Biochemist: The target is a bacterial muconolactone isomerase domain-containing protein, with the sequence: MQLMIVGEHELGRWKEIREKVSRIFNQPPPGVRILHRYATLNGNLTFAIIEAEREEEVAKLMTELSAMSRYTVYPIYEVGEREQAEVVKEESFDSMHGPI

The starting nanobody, numbered sequentially along its chain, is: EVQLLESGGGLVQPGGSLRLSCAASGRLFSILPVGWFRQAPGKGREFVATINWDGSSTYYGDSVKGRFTISRDNSKNTAYLQMNSLRAEDTAVYYCAATRIYIPELRYPSDYNYWGQGTQVTVSS

Structural biologist: All the structures and binding effects here come from computation, not measurement.

Biochemist: In the binder's CDR3, Tyr102 packs on target Met62 and forms a backbone-to-backbone hydrogen bond with target Tyr71. How does the Y102H substitution alter the predicted interaction?

Structural biologist: It is greatly diminished, so the starting design stays. The variant has no reliable bound pose. Histidine is smaller and more polar than tyrosine, and probably covers the greasy methionine less well.

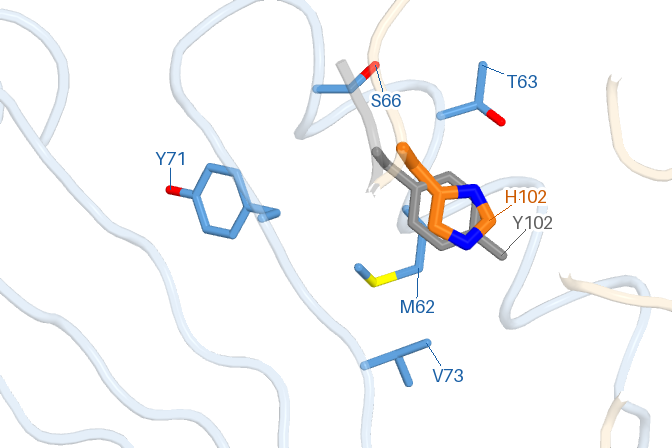
Y102H is overlaid on the earlier pose near target Met62 and Tyr71, with the old side chain gray, the new one orange and target residues blue. Only one of the repeated predictions is pictured each time, with dashes for its possible hydrogen bonds; the text goes by what most predictions agree on, which may be fewer bonds.

Biochemist: Binder Ser30, in CDR1, hydrogen-bonds to Glu55 on a target helix. Does predicted binding go down after S30T?

Structural biologist: No, it goes up, making this the best design so far. Threonine keeps the bond to Glu55, and its extra methyl group may help hold the hydroxyl in position.

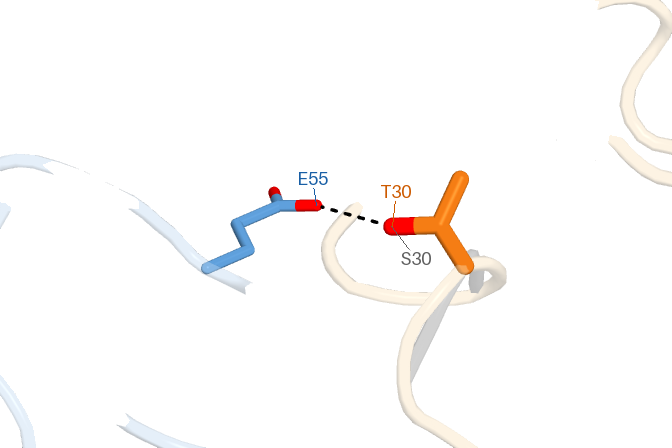
S30T is shown beside target Glu55.

Biochemist: With Thr30 in place, binder Tyr102 still contacts target Met62 and Tyr71. Could Y102H cost this design some of its predicted grip?

Structural biologist: Yes, the grip loosens sharply, and we keep tyrosine. Again no dependable pose emerges, so the gain in CDR1 apparently cannot offset a polar ring against Met62.

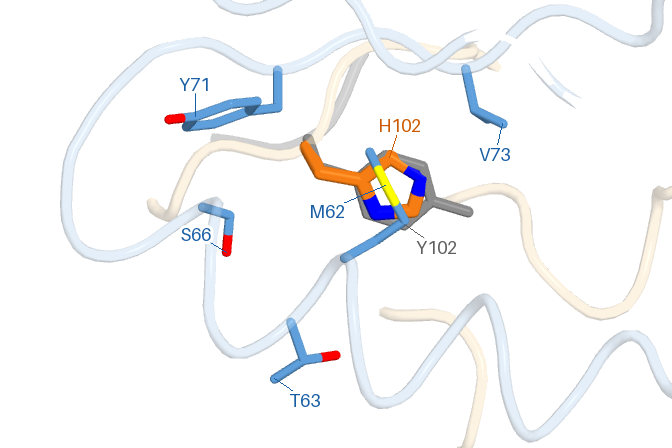
Y102H is shown among target Met62, Tyr71 and Val73.

Biochemist: Take that same tyrosine and remove only its hydroxyl. Does Y102F raise, lower or preserve predicted binding?

Structural biologist: It roughly preserves it, and the best design so far is unchanged. Phenylalanine retains both the Met62 packing and the backbone bond to Tyr71, and also meets target Val73. The ring seems to matter more than the hydroxyl.

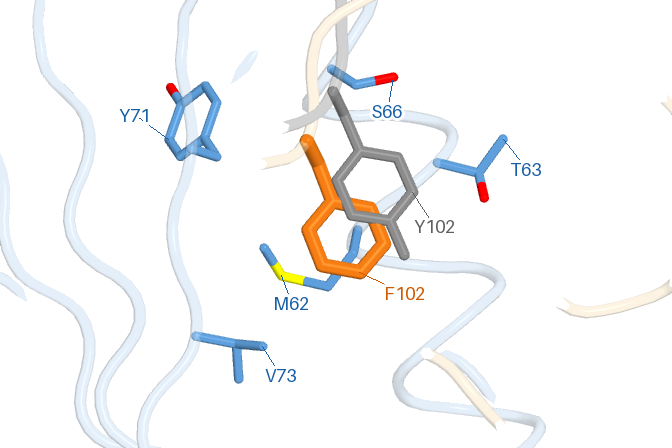
Y102F is shown near target Met62, Tyr71 and Val73.

Biochemist: Binder Leu28, in CDR1, rests against target Leu3, Glu55 and Pro75. What does L28E/Y102F, which also changes the ring on Met62, do to the modelled interaction?

Structural biologist: It is much diminished, and neither substitution is kept. No pose can be trusted. Since Y102F alone is tolerated, suspicion falls on L28E, which puts a negative charge in a largely nonpolar patch beside the acidic Glu55.

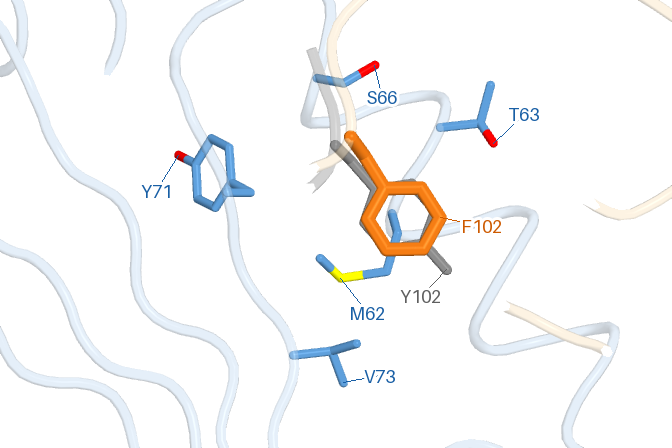
The Y102F part of this variant is overlaid on the earlier pose near target Met62 and Tyr71.

Biochemist: In CDR3, binder Arg100 pairs its backbone with target Val73 and packs on Val73 and Tyr74. If it changes along with Leu28, in L28S/R100Y, does predicted binding fall?

Structural biologist: Yes, steeply, and the variant is dropped. Its placement on the target is uncertain. Serine may be too small to replace leucine's packing, or tyrosine may fit poorly along the target strand; the two effects cannot be separated.

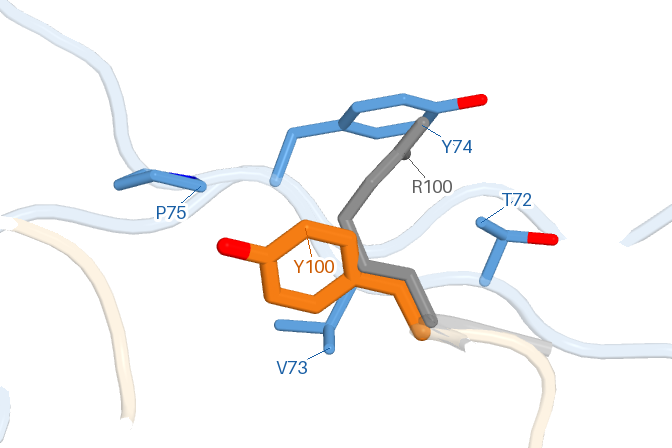
The R100Y part is overlaid on the earlier pose beside target Val73, Tyr74 and Pro75.

Biochemist: Next in CDR3, binder Ile101 lies against target Arg70. Could I101T loosen the modelled grip?

Structural biologist: No, it tightens, giving a new best design so far. Threonine still packs on Arg70 and adds a hydrogen bond to target Thr72, while binder Arg100 shifts its packing from target Tyr74 to Pro75. Threonine is branched like isoleucine, but its hydroxyl probably suits this polar face of the strand better.

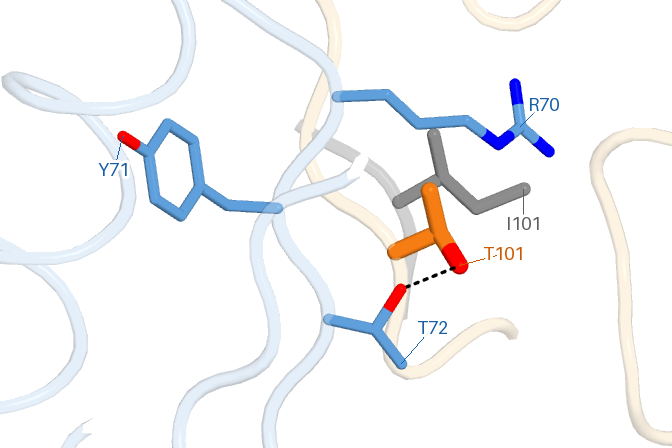
I101T is shown with target Arg70, Tyr71 and Thr72.

Biochemist: Binder Thr101 now engages target Arg70 and Thr72. Is binding expected to rise, fall or hold with T101K?

Structural biologist: To fall a long way, so threonine stays. Lysine only grazes target Tyr71 and Thr72, and its positive charge may be unwelcome near Arg70. Contacts shift elsewhere too. Binder Arg27 gains a salt bridge to target Glu55, and binder Trp53 reaches target Lys60 and Thr63, but binder Leu28 and Thr30 lose Glu55, and binder Ile31 loses target Val58.

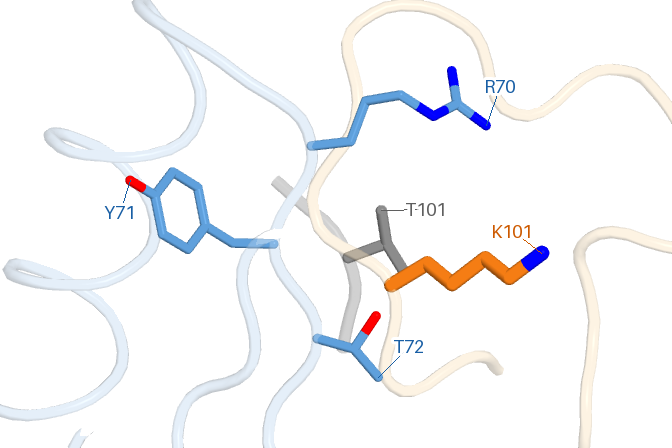
T101K is shown near target Arg70, Tyr71 and Thr72.

Biochemist: Back at binder Tyr102, on target Met62 and Tyr71, how does Y102D alter the predicted interaction?

Structural biologist: It is severely diminished, and the substitution is discarded. There is no credible pose. Aspartate is short and charged, so it would lose the ring's packing and be costly to bury against methionine.

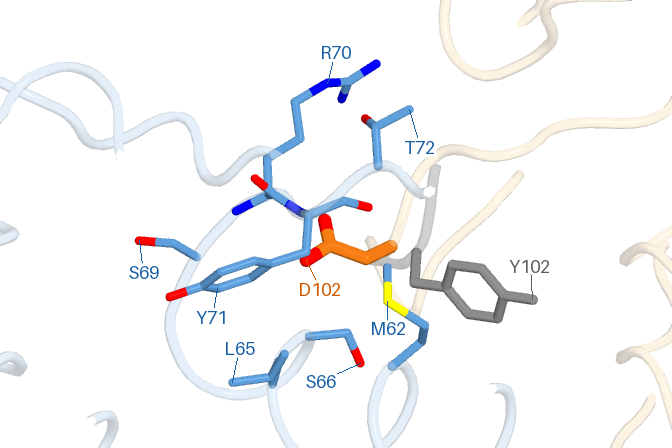
Y102D is overlaid on the earlier pose near target Met62, Ser66 and Tyr71.

Biochemist: The neighbouring binder residue, Ile103, packs on target Arg70. Does computed binding go down when both change, in Y102R/I103V?

Structural biologist: Yes, far down, so both original residues remain. The complex cannot be modelled with confidence. Losing the ring at 102 would fit the histidine and aspartate results, but this pair does not isolate it.

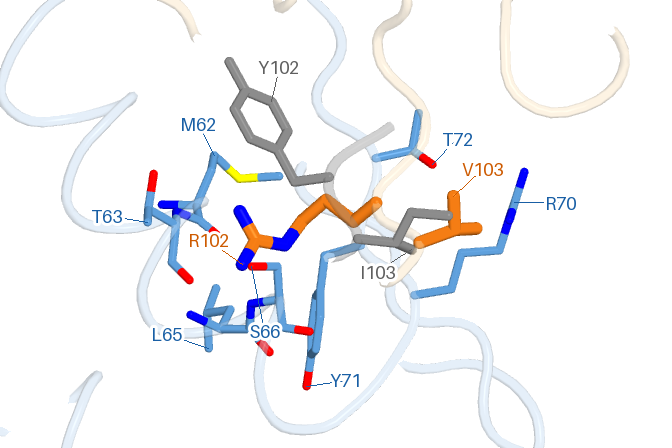
Y102R/I103V is overlaid on the earlier pose near target Met62, Arg70 and Tyr71.

Biochemist: Farther along CDR3, binder Ser110 just brushes target Arg70. Could S110N cost any predicted grip?

Structural biologist: No, the grip stays about as before, and serine is retained. Asparagine makes the same marginal contact, so this position probably contributes little.

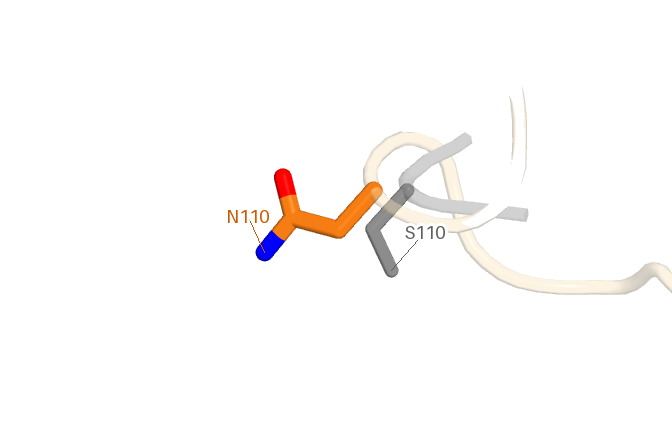
S110N is shown with no target residue close enough to be drawn.

Biochemist: In CDR2, binder Trp53 sits on Glu56 and Ala59 of the target helix. Does W53L raise, lower or preserve predicted binding?

Structural biologist: It lowers it greatly, and tryptophan stays. No convincing pose remains. Alanine's small side chain leaves room for a broad ring to lie on the helix, and leucine probably cannot cover that area.

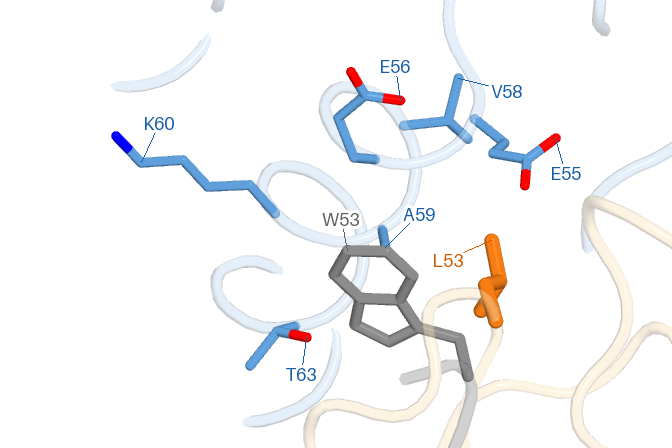
W53L is shown beside target Glu56, Ala59 and Lys60.

Biochemist: Binder Thr30 hydrogen-bonds to target Glu55. How does T30L change the computed interaction?

Structural biologist: It is diminished, so we keep threonine. Leucine has no hydroxyl and hardly reaches Glu55, although binder Trp53 picks up target Lys60. A small polar side chain seems the better partner for that carboxylate.

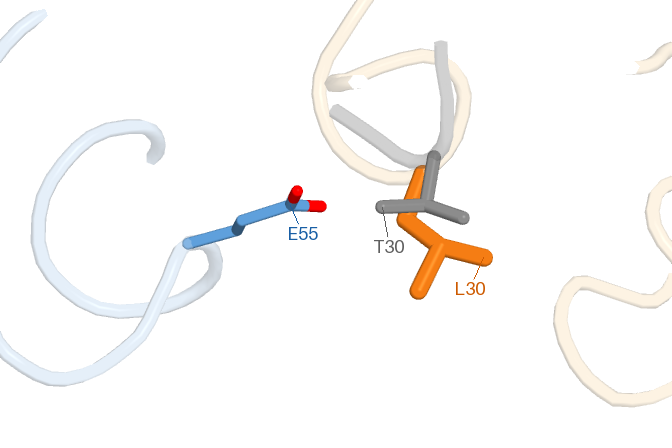
T30L is shown next to target Glu55.

Biochemist: In CDR1, binder Arg27 skims target Pro75, while Leu28 packs on target Glu55 and Pro75. Does predicted binding drop with R27F/L28F?

Structural biologist: Yes, it drops, and the pair is set aside. Phe27 makes no stable target contact. Phe28 packs on target Met1, Leu3, Glu55 and Pro75, and its backbone hydrogen-bonds to Glu55. Binder Trp53 gains target Lys60, and binder Arg100 trades target Pro75 for Tyr74. These contacts do not explain the loss, and neither substitution can be singled out.

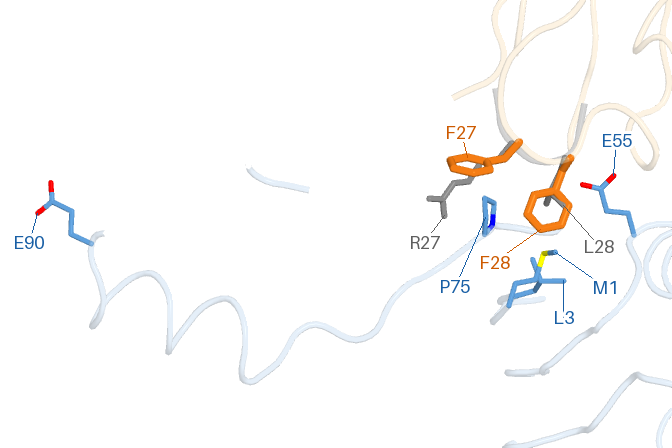
R27F/L28F is shown with target Met1, Leu3, Glu55 and Pro75.

Biochemist: Could I103G, which removes a binder side chain lying on target Arg70, weaken the modelled grip?

Structural biologist: No, it stays much the same, and isoleucine remains. Glycine has only glancing contact with target Ser66, Ser69 and Arg70. Binder Trp53 gains target Lys60 and a hydrogen bond to Thr63, and binder Arg100 gains one to the target Val73 backbone. Meanwhile, binder Thr30, Ile31 and Arg100 lose target Glu55, Val58 and Pro75, respectively. The gains and losses may cancel.

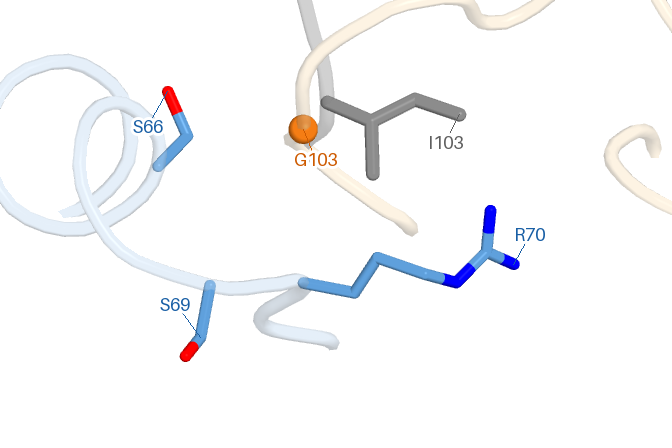
I103G is shown near target Ser66, Ser69 and Arg70.

Biochemist: Binder Arg27 only skims target Pro75, and binder Pro104, in CDR3, only skims target Ser66. Does R27Y/P104K raise, lower or preserve predicted binding?

Structural biologist: It raises it greatly, and this becomes the best design so far. Tyr27 packs on Pro75, which binder Leu28 gives up, while Lys104 still scarcely meets Ser66. Aromatic rings often stack well on proline, though phenylalanine at 27 did not in the R27F/L28F variant. Replacing Pro104 could also relax CDR3, so the credit belongs to the pair.

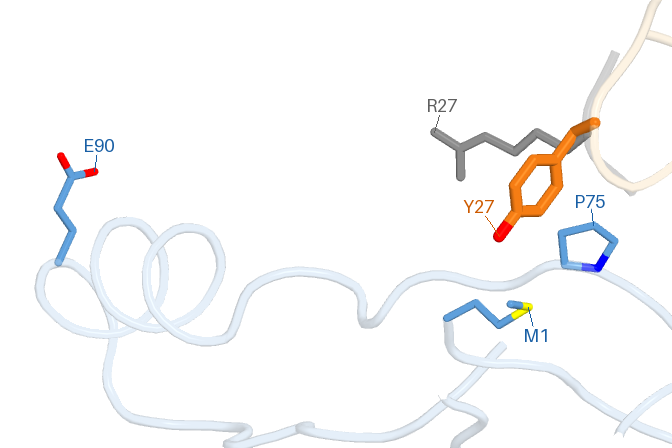
The R27Y part is shown near target Met1, Pro75 and Glu90.

Biochemist: Binder Ile31, in CDR1, nestles against target Glu55, Val58 and Ala59. How does I31L alter the predicted interaction?

Structural biologist: It is greatly diminished, and isoleucine stays. Leucine touches the same residues. Binder Thr30 adds packing and a backbone hydrogen bond to Glu55, and target Pro75 gains binder Leu28 but loses binder Arg100. The contacts do not account for so large a loss, though isoleucine's branching close to the backbone may fit the helix better.

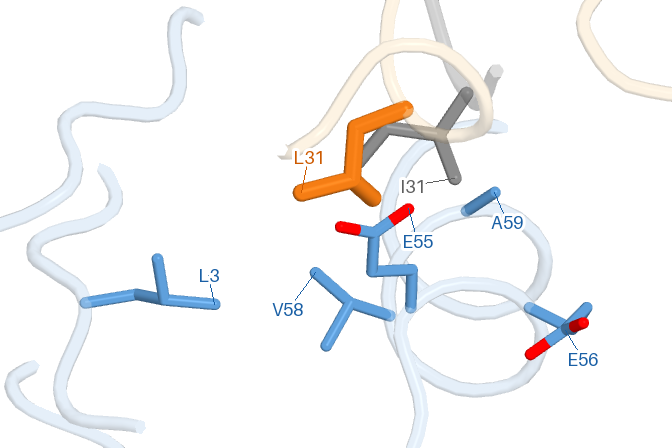
I31L is shown against target Glu55, Val58 and Ala59.

Biochemist: Which design comes out best overall?

Structural biologist: The one carrying R27Y/S30T/I101T/P104K. It is predicted to bind far better than the starting nanobody, with a confidently modelled interface. Its sequence is: EVQLLESGGGLVQPGGSLRLSCAASGYLFTILPVGWFRQAPGKGREFVATINWDGSSTYYGDSVKGRFTISRDNSKNTAYLQMNSLRAEDTAVYYCAATRTYIKELRYPSDYNYWGQGTQVTVSS

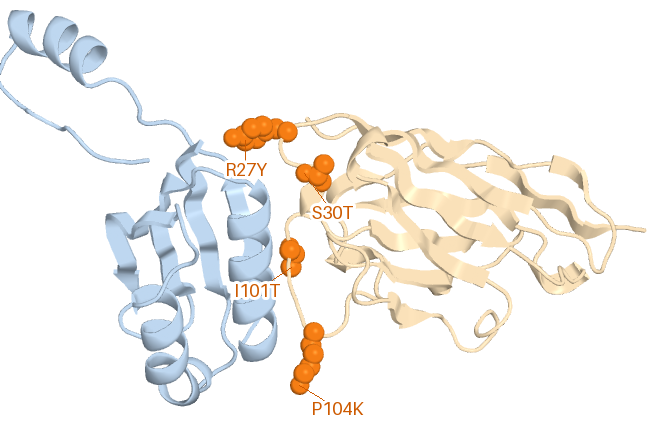
The whole final complex has the target in pale blue, the binder in pale orange and the side chains that differ from the start as orange spheres.

Biochemist: What does this target want from a binder?

Structural biologist: The predictions favor covering its helix and its strand together. Along the strand, the backbones of binder residues 100 and 102 pair with target Val73 and Tyr71. Between them, threonine at 101 packs on target Arg70 and hydrogen-bonds to Thr72. Binder Asp111 also forms a salt bridge with Arg70 in the final model, though no variant tests it.

On the helix, they favor tyrosine or phenylalanine at binder position 102 for target Met62, tryptophan at 53 across target Glu56, Ala59 and Lys60, isoleucine at 31 against target Val58 and Ala59, and threonine at 30 for target Glu55. Nearby, leucine at 28 packs on target Met1 and Glu55, and tyrosine at 27, supported only together with lysine at 104, covers target Pro75. Binder positions 103 and 110 look more forgiving.

The predictions argue against histidine or a charged residue at 102, lysine at 101 and probably an acid at 28. They also disfavor leucine at 30, 31 or 53, so hydrophobicity alone is not enough: each side chain needs the shape and polarity that suit its patch of the target.